Target, UPF0113 domain-containing protein from Sulfolobus acidocaldarius (the sequence may be one domain of it): MRSSKRLNFIVLDKSRLIELLHPIYKKYNCNEEYSFLENKLIIKFKSSFEQIEIIENNSKVREVLDELEKIGLFPYSVGEPIILKKGKDVRPLIPLAKYLSQVCKNKLILKSKLAEKITYGKTVRLSLGSLKIKEGSYLVYNEKNDFICYSNVKIDKKGIKIIPELDIGWYLRKGG
Starting nanobody, numbered sequentially along the chain: EVQLVESGGGLVQAGGSLRLSCVASGITLENYAMAWYRQPPGNERDWVATIMILGISYADSVKGRFTVSRDNAKNTLYLQMNSLEPEDTATYYCWDFNNNIWGQGTLVTVSS

Predicted structure:
């Protein structure tokens, strides 16, 4: 028989979310602009890790959340999950990318054939001069502007390496 | 600050040709990724072509008929459209990947 157990969620204020976003903004060389948070409800779901979500802040959304709480339903997700936090480790999730693309400078495009490689987790190698790019962390897109992944770019005398960052699902599966 | 203005749209008979222009201001196009999209009446915006340092990519539906080019001296992106079909009827937009800026669009109508 299972004891009473519930996910705790709390509403965060904007300043708390901005503190978590700041290292991500620095990593991808972003202007400190947070207009996408206007009129958003910010919800943190806490378990062995913390998932932070945003959702439109309106009375209907608040009514639904109140109704779920009254009937004892404790959802694991209600909006767009943008950040995953485990201890001091703060990671952007895929839904955050559309907002980062508005303000971040570290973005690159790969043609679809190369984007397929990186989708499978493969490092993409390009010759020097193929991109005007510095080492660092980048958002990767295909030529249709579909977001592919977060990445690291390394540069040496042999060329440019674009290394996909592993998602949290891969990490959880490996730890099994 | 960054502004894109499309022009060159109009009415053309099937089989005809048009050249669209996209003039950029507030940026220098030389090393920027730029794209053409189109929105057919009553439909969502579709990708047409992208020009970037790594080359040019085209949607299958326009490959061989449409050509993207860039004149850096005029800070202008072009879309040469040949062998036009009624299905090419749409409002055509240019888009700046780096700044995430759209133009206002130029209407192309292809009559049968």
């Amino acid at each position: 028989m299972r004891s009473s157990k519930r996910l705790n969620f709390i509403v965060l204020d904007k300043s708390r979310l901005i503190e978590l976003l700041h290292p991500i903004y620095k990593k991808y060389n972003c202007n400190e602009e947070y207009s996408f948070l206007e009129n958003k409800l910010i919800i943190k779901f806490k378990s062995s890790f913390e998932q932070i979500e945003i959702i439109e802040n309106n009375s209907k959304v608040r009514e639904v959340l109140d109704e779920l709480e009254k009937i004892g339903l404790f959802p694991y997700s209600v909006g767009e999950p943008i950040i995953l936090k485990k201890g001091k480790d703060v990671r952007p999730l895929i839904p955050l990318a559309k907002y980062l693309s508005q303000v971040c400078k570290n973005k690159l495009i790969l043609k679809s054939k190369l984007a397929e490689k990186i989708t499978y987790g493969k490092t993409v190698r390009l010759s020097l001069g193929s991109l005007k790019i510095k080492e660092g962390s980048y958002l990767v897109y295909n030529e249709k502007n579909d977001f592919i992944c977060y990445s690291n770019v390394k540069i040496d005398k042999k060329g440019i390496k674009i290394i996909p960052e592993l998602d949290i699902g891969w990490y959880l599966r490996k730890g099994g | 600050e960054v502004q894109l203005v499309e022009s060159g749209g109009g009415l053309v008979q099937a089989g005809g040709s048009l050249r669209l222009s996209c003039v950029a201001s507030g940026i220098t196009l030389e090393n920027y990724a730029m794209a053409w999209y189109r929105q057919p009446p009553g439909n969502e915006r579709d990708w047409v072509a992208t020009i970037m340092i790594l080359g040019i990519s085209y949607a299958d539906s326009v490959k061989g008929r449409f050509t993207v080019s860039r004149d850096n001296a005029k800070n202008t992106l072009y879309l040469q459209m040949n062998s036009l079909e009624p299905e090419d009827t749409a409002t055509y937009y240019c888009w700046d990947f780096n700044n995430n800026i759209w133009g206002q669009g130029t209407l192309v109508t292809v009559s049968s």
All structures and binding outcomes described here are computed, not measured, and only experiments could confirm them.

The first candidate takes the starting design as the running best and makes three changes in CDR2: Thr50Lys, Met52Tyr and Gly55Tyr. In the starting design, the Thr50 side chain hydrogen-bonds to the backbone of target Glu143 and lies against that residue, Met52 rests on target Ile109 and Lys111, and Gly55 only grazes Lys111. After Thr50Lys, Met52Tyr and Gly55Tyr, the binder is predicted to bind much more loosely. The model no longer settles on a placement for the nanobody, so there are no new contacts to read. Lys50 is longer than threonine and charged, which may not suit the close contact with Glu143, but the three changes cannot be separated. The starting design remains the running best.

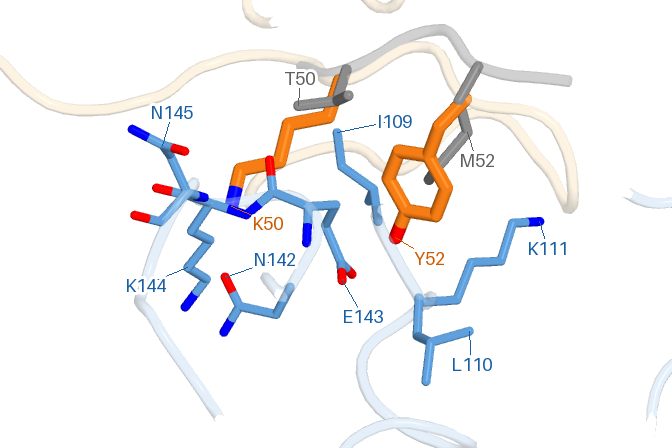
Close-up of Met52Tyr and Thr50Lys, laid onto the earlier design's pose, with the old side chains gray, the new ones orange and target residues including Ile109, Lys111 and Glu143 blue. Dashes in these pictures mark polar contacts in a single prediction; the text follows the consensus of the predictions, so the two can differ.

The second candidate combines Tyr32Asn in CDR1 with Asn98Tyr in CDR3. Tyr32 has no steady contact with the target, and Asn98 makes only slight contact with target Lys107. The affinity of the Tyr32Asn, Asn98Tyr variant, set against the running best, is predicted to come out ahead. Asn32 still has no steady partner, while Tyr98 now lightly touches Lys107, Leu108, Ile109 and Leu131. The larger aromatic side chain probably helps by reaching more of the target's nonpolar surface, though the pair was tested only together. Both changes are carried forward in the new running best.

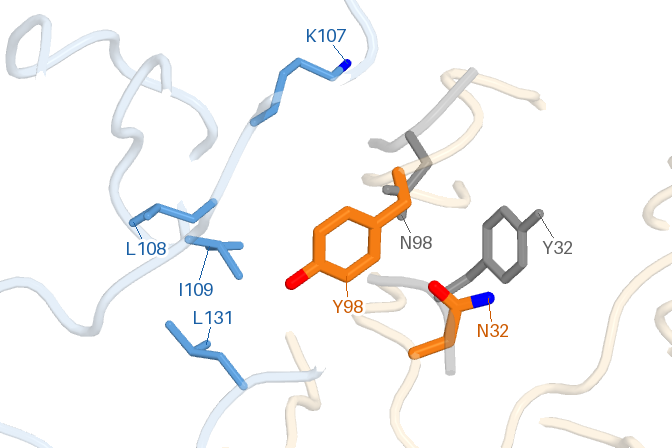
Close-up of Asn98Tyr and Tyr32Asn beside target residues Lys107, Leu108, Ile109 and Leu131.

The third candidate changes Gly55Gln in CDR2 and Asn100Leu in CDR3. In the running best, Gly55 grazes target Lys111, and Asn100 lightly touches Ser101, Gln102 and Lys107. Gly55Gln with Asn100Leu is predicted to weaken binding to the target, and the loss is large. No dependable placement emerges for either new side chain. Leucine cannot offer the polar group that asparagine presents to these polar target residues, a possible contributor, but the role of Gln55 is unresolved. Neither change is kept.

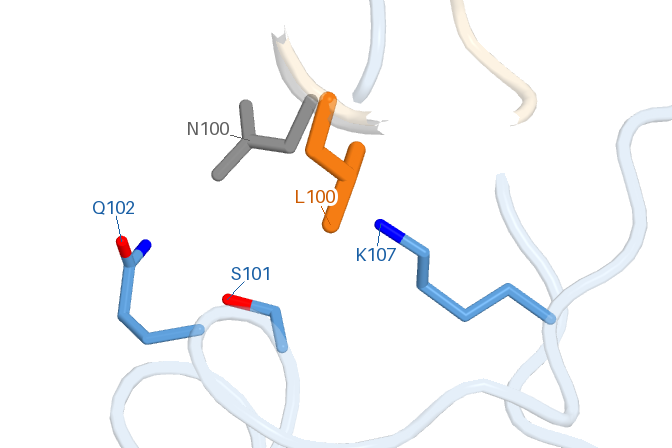
Close-up of Asn100Leu, laid onto the earlier design's pose, with target residues Ser101, Gln102 and Lys107.

The fourth candidate makes three changes: Leu54Met in CDR2, and Trp95Gln and Tyr98His in CDR3. Leu54 sits against target Leu110, Trp95 covers Asn145, and Tyr98 has its light contacts with Lys107, Leu108, Ile109 and Leu131. The combination of Leu54Met, Trp95Gln and Tyr98His is expected to weaken binding. Met54 keeps Leu110 and adds Leu126 and Ser130, but Gln95 merely brushes Asn145 and His98 reaches only Lys107. The binder's unchanged Ala33 also loses its contact with Ile109. The loss of broad aromatic surface in CDR3 may outweigh what Met54 gains. The running best stands.

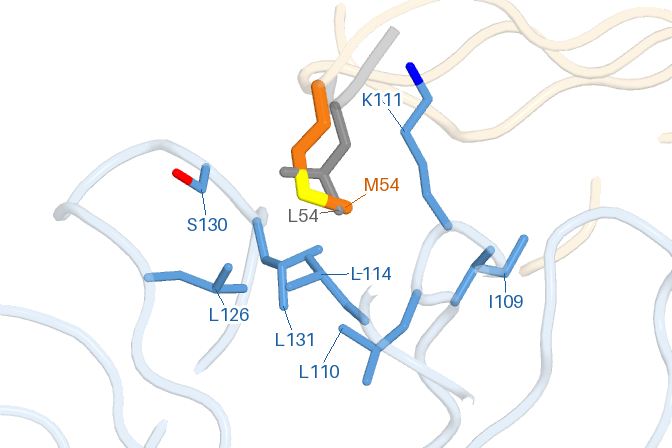
Close-up of Leu54Met near target residues Leu110, Leu126, Ser130 and Leu131.

The fifth candidate pairs Thr50Arg in CDR2 with Asn100Asp in CDR3. Thr50 holds the backbone of target Glu143 through its side chain, and Asn100 lightly touches Ser101, Gln102 and Lys107. In the Thr50Arg, Asn100Asp variant, the interaction with the target is predicted to be greatly weakened. The pose becomes too uncertain to assign contacts. Arginine is far larger than threonine and may not fit where Thr50 meets Glu143, although Asp100 could also contribute. The running best is unchanged.

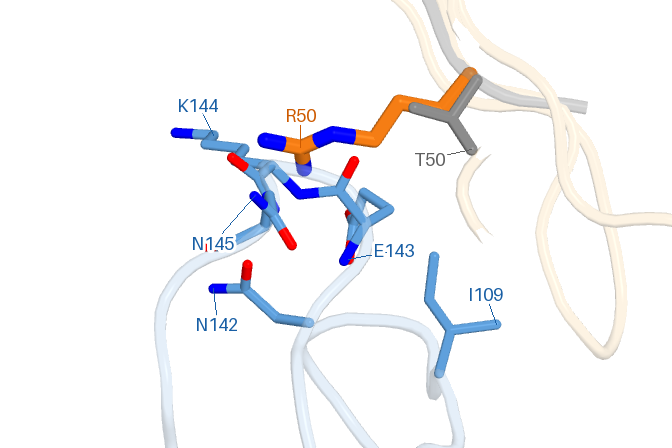
Close-up of Thr50Arg, laid onto the earlier design's pose, with target residues Ile109, Glu143, Lys144 and Asn145.

The sixth candidate carries Ser57Asp in CDR2 and Phe97Asn in CDR3. Ser57 hydrogen-bonds to target Glu143 and lies against it. Phe97 hydrogen-bonds through its own backbone to Lys107, while the residue also lies against Lys107, Leu108, Ile109 and Tyr141. The Ser57Asp, Phe97Asn variant will, by prediction, lose a great deal of affinity for the target. Its binding position cannot be modelled with confidence. Asp57 would place a negative charge beside the negatively charged Glu143, so repulsion is one plausible cause, but the trial does not isolate it from the change at 97. Both are dropped.

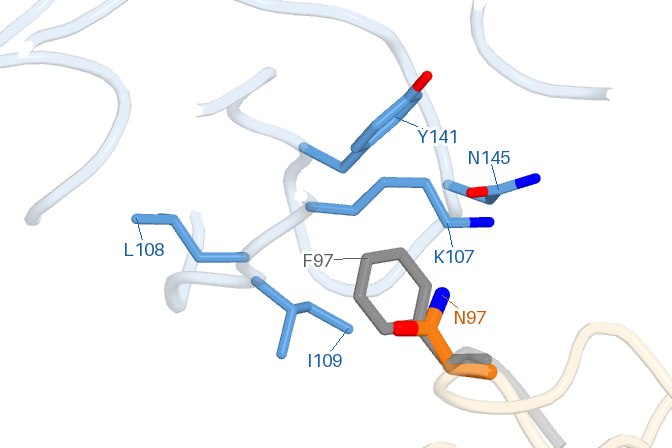
Close-up of Phe97Asn, laid onto the earlier design's pose, with target residues Lys107, Leu108, Ile109 and Tyr141.

The seventh candidate has Ile56Val and Ser57Asn in CDR2 and Phe97Thr in CDR3. Ile56 makes slight contact with target Lys111, Ser57 bonds to Glu143, and Phe97 covers Lys107, Leu108, Ile109 and Tyr141. After Ile56Val, Ser57Asn and Phe97Thr, the binder is predicted to bind far more loosely. Again the model gives no reliable arrangement at the interface. Threonine is smaller than phenylalanine and lacks its aromatic ring, so it probably cannot cover the same nonpolar surface, though the other two changes may matter as well. The running best is retained.

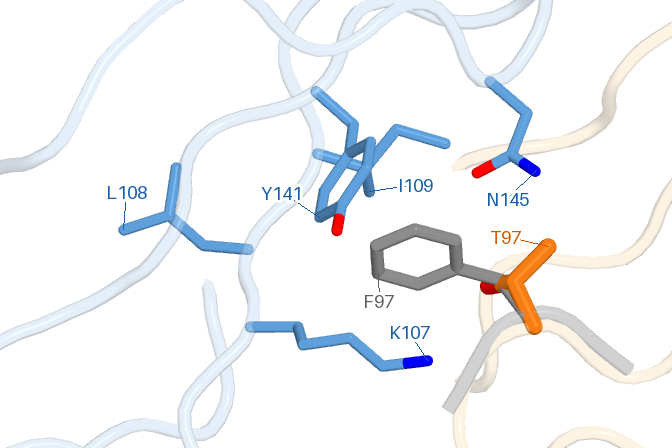
Close-up of Phe97Thr, laid onto the earlier design's pose, with target residues Lys107, Leu108, Ile109 and Tyr141.

The eighth candidate changes two neighbors in CDR2, Met52Asp and Ile53Val. Met52 rests on target Ile109 and Lys111, and Ile53 on Ser130. The affinity of the Met52Asp, Ile53Val variant, set against the running best, is predicted to come out far behind. No trustworthy contacts remain to compare. Aspartate is charged and a poor substitute for methionine's nonpolar contact with Ile109, which likely matters more than the milder shortening of Ile53, but this is an inference. Neither change is adopted.

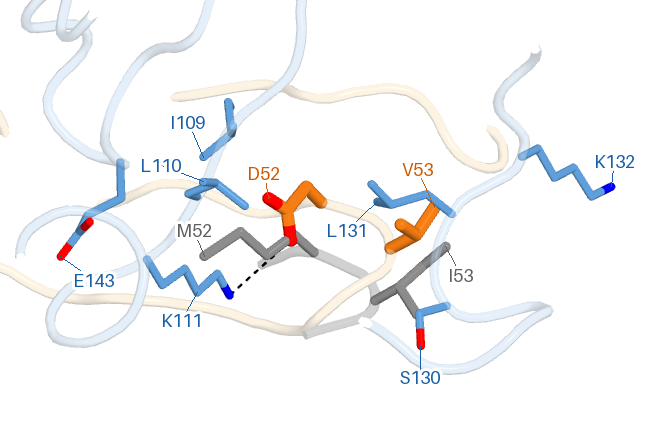
Close-up of Ile53Val and Met52Asp near target residues Ile109, Lys111, Ser130 and Leu131.

The ninth candidate joins Leu54Arg and Ser57Thr in CDR2 to Tyr98Phe in CDR3. Leu54 lies on target Leu110, Ser57 bonds to Glu143, and Tyr98 lightly touches Lys107, Leu108, Ile109 and Leu131. Together, Leu54Arg, Ser57Thr and Tyr98Phe are predicted to weaken binding to the target, with a large drop. The modelled complex loses its definition. A positively charged arginine is a poor match for nonpolar Leu110 and may be the main burden, but the other changes are not cleared of blame. The running best persists.

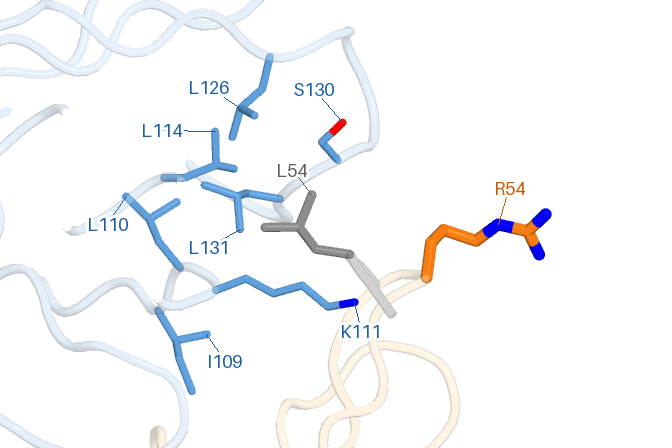
Close-up of Leu54Arg, laid onto the earlier design's pose, with target residues Leu110, Lys111, Leu126 and Ser130.

The tenth candidate places two charged residues in CDR2, Thr50Lys and Leu54Glu. Thr50 contacts target Glu143 and bonds to its backbone, while Leu54 sits on Leu110. The Thr50Lys, Leu54Glu pair is expected to weaken binding severely. The prediction offers no stable view of either side chain. Glu54 would bring a charge to the nonpolar surface of Leu110, a likely disadvantage, while Lys50 now appears in a second poorly predicted combination. Both changes are left out.

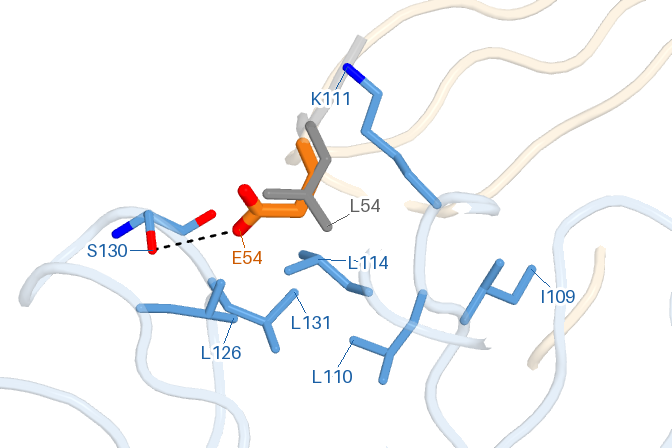
Close-up of Leu54Glu near target residues Leu110, Lys111, Leu126 and Ser130.

The eleventh candidate introduces two histidines, Ser57His in CDR2 and Trp95His in CDR3. Ser57 bonds to target Glu143, and Trp95 rests on Asn145. In the Ser57His, Trp95His variant, the interaction with the target is predicted to be strongly weakened. The binding arrangement cannot be resolved. Histidine is much bulkier than serine and may not fit so close to Glu143, but the contribution of His95 remains open. The running best is kept.

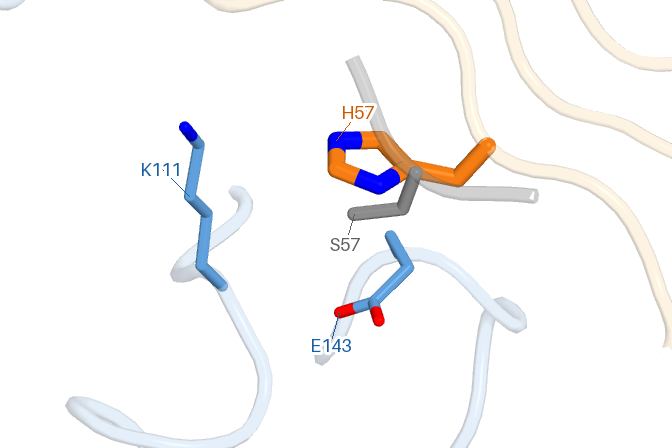
Close-up of Ser57His near target residues Lys111 and Glu143.

The twelfth candidate adds Ala33Tyr in CDR1 to Met52Asp and Ile53Val in CDR2. Ala33 and Met52 both contact target Ile109, Met52 also meets Lys111, and Ile53 rests on Ser130. The Ala33Tyr, Met52Asp, Ile53Val variant will, according to the model, lose much of its affinity for the target. It yields no dependable pose. The CDR2 pair has already fared badly without Tyr33, so the charge at position 52 is again a likely contributor, and the separate effect of Tyr33 is unknown. None of the three is kept.

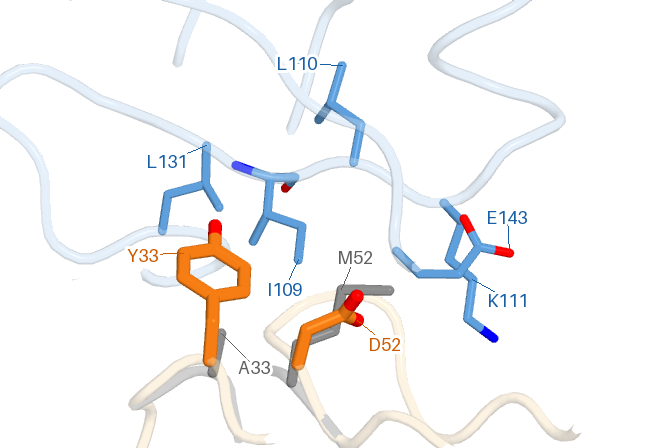
Close-up of Met52Asp and Ala33Tyr, laid onto the earlier design's pose, with target residues Ile109, Leu110, Lys111 and Glu143.

The thirteenth candidate combines Leu54Ser in CDR2 with Asn100Asp in CDR3. Leu54 lies against target Leu110, and Asn100 lightly touches Ser101, Gln102 and Lys107. After Leu54Ser and Asn100Asp, the binder is predicted to bind more loosely. Ser54 merely grazes Lys111, and Asp100 has slight contact with Gln102 and Lys107. Serine is smaller and more polar than leucine, which probably explains the lost contact with Leu110 and perhaps part of the weaker result. The running best does not change.

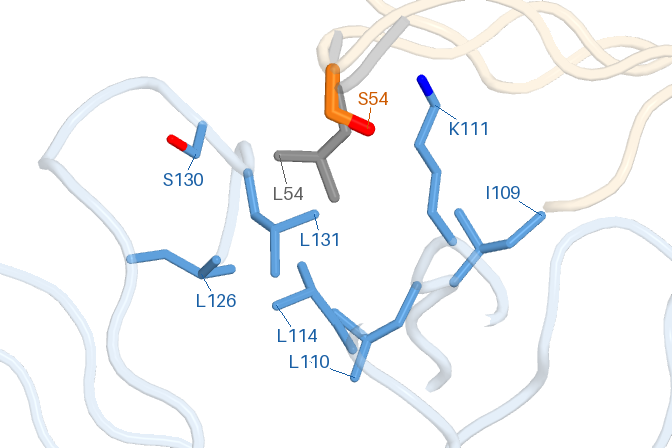
Close-up of Leu54Ser near target residues Leu110, Lys111, Ser130 and Leu131.

The fourteenth candidate installs two aromatic residues, Leu54Tyr in CDR2 and Asn100Phe in CDR3. The residues they replace contact target Leu110 in the first case and Ser101, Gln102 and Lys107 in the second. The affinity of the Leu54Tyr, Asn100Phe variant, set against the running best, is predicted to come out behind. Tyr54 settles on Ser130 and Phe100 on Gln102. Both new side chains have partners, so the contacts alone do not explain the loss. The running best carries on.

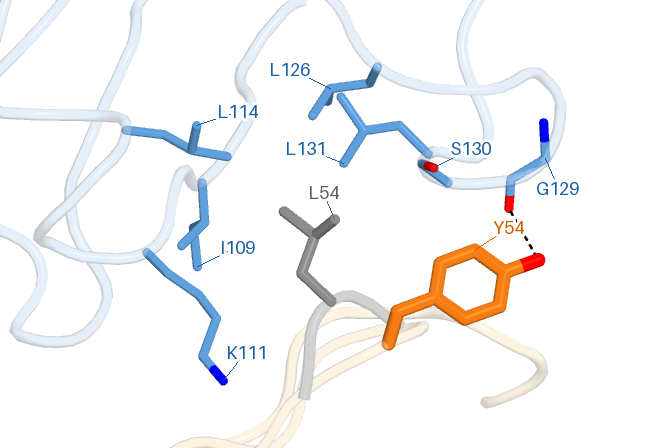
Close-up of Leu54Tyr near target residues Ile109, Lys111, Ser130 and Leu131.

The fifteenth candidate changes Ala33Ser in CDR1, Gly55Trp in CDR2 and Tyr98Asp in CDR3. Ala33 rests on target Ile109, Gly55 grazes Lys111, and Tyr98 lightly touches Lys107, Leu108, Ile109 and Leu131. Together, Ala33Ser, Gly55Trp and Tyr98Asp are predicted to strengthen binding to the target. Trp55 now covers Ile109, Lys111 and Glu143, while Ser33 only brushes Ile109 and Asp98 only Lys107. The binder's Asn32 gains a hydrogen bond to Lys132, and Met52 no longer rests on Lys111. The broad surface of Trp55 is a likely contributor, but the three changes share the credit. All are carried forward.

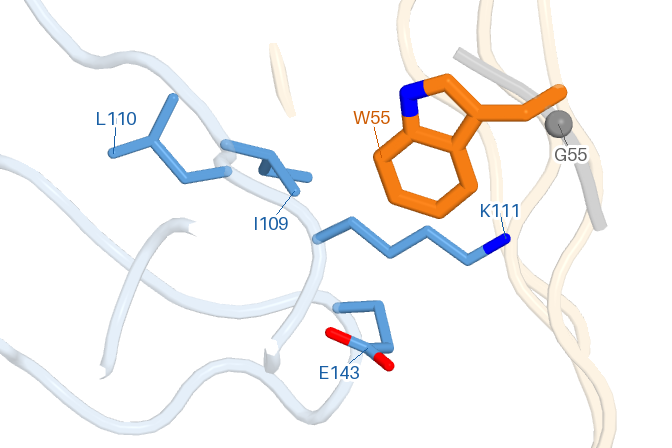
Close-up of Gly55Trp near target residues Ile109, Leu110, Lys111 and Glu143.

This last candidate is the best design overall, with a large predicted improvement over the start and a confidently modelled interface. It differs from the start by Tyr32Asn, Ala33Ser, Gly55Trp and Asn98Asp: EVQLVESGGGLVQAGGSLRLSCVASGITLENNSMAWYRQPPGNERDWVATIMILWISYADSVKGRFTVSRDNAKNTLYLQMNSLEPEDTATYYCWDFDNNIWGQGTLVTVSS

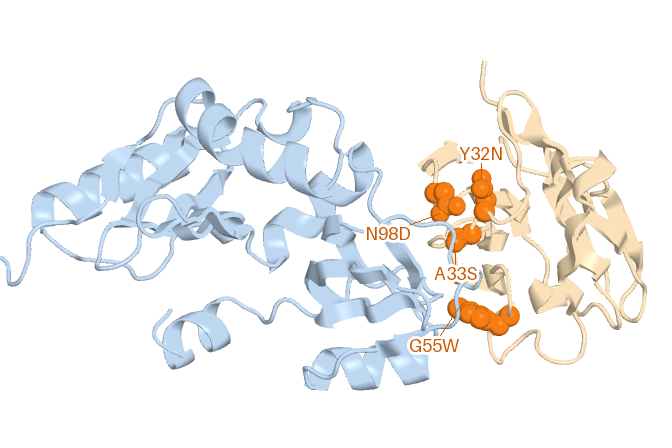
The whole final complex, with the target pale blue, the binder pale orange and the side chains that differ from the start shown as orange spheres.

For this target, the predictions favor a nanobody that keeps compact polar side chains facing Glu143, namely Thr50 and Ser57. Every replacement tried at either position belongs to a combination with a large predicted loss, though never alone. Framework Tyr37 and Trp47, never varied here, hydrogen-bond to the backbones of Lys144 and Glu143 and are sensible to retain. Nonpolar or aromatic side chains suit Met52, which meets Ile109, and Phe97, which covers Leu108, Ile109 and Tyr141; aspartate at 52 and small polar residues at 97 are best avoided. Tyrosine at 52 also appears in a losing set, so bulk there is doubtful. Trp95 is worth keeping over Asn145. Leucine is the safest choice at 54, where charged replacements accompany the largest losses. At 55, tryptophan is favored within its combination, whereas tyrosine and glutamine appear only in losing ones. Position 98 is less clear, since tyrosine and then aspartate each arrive with a predicted improvement. No replacement for Asn100 has helped, but none was tested alone.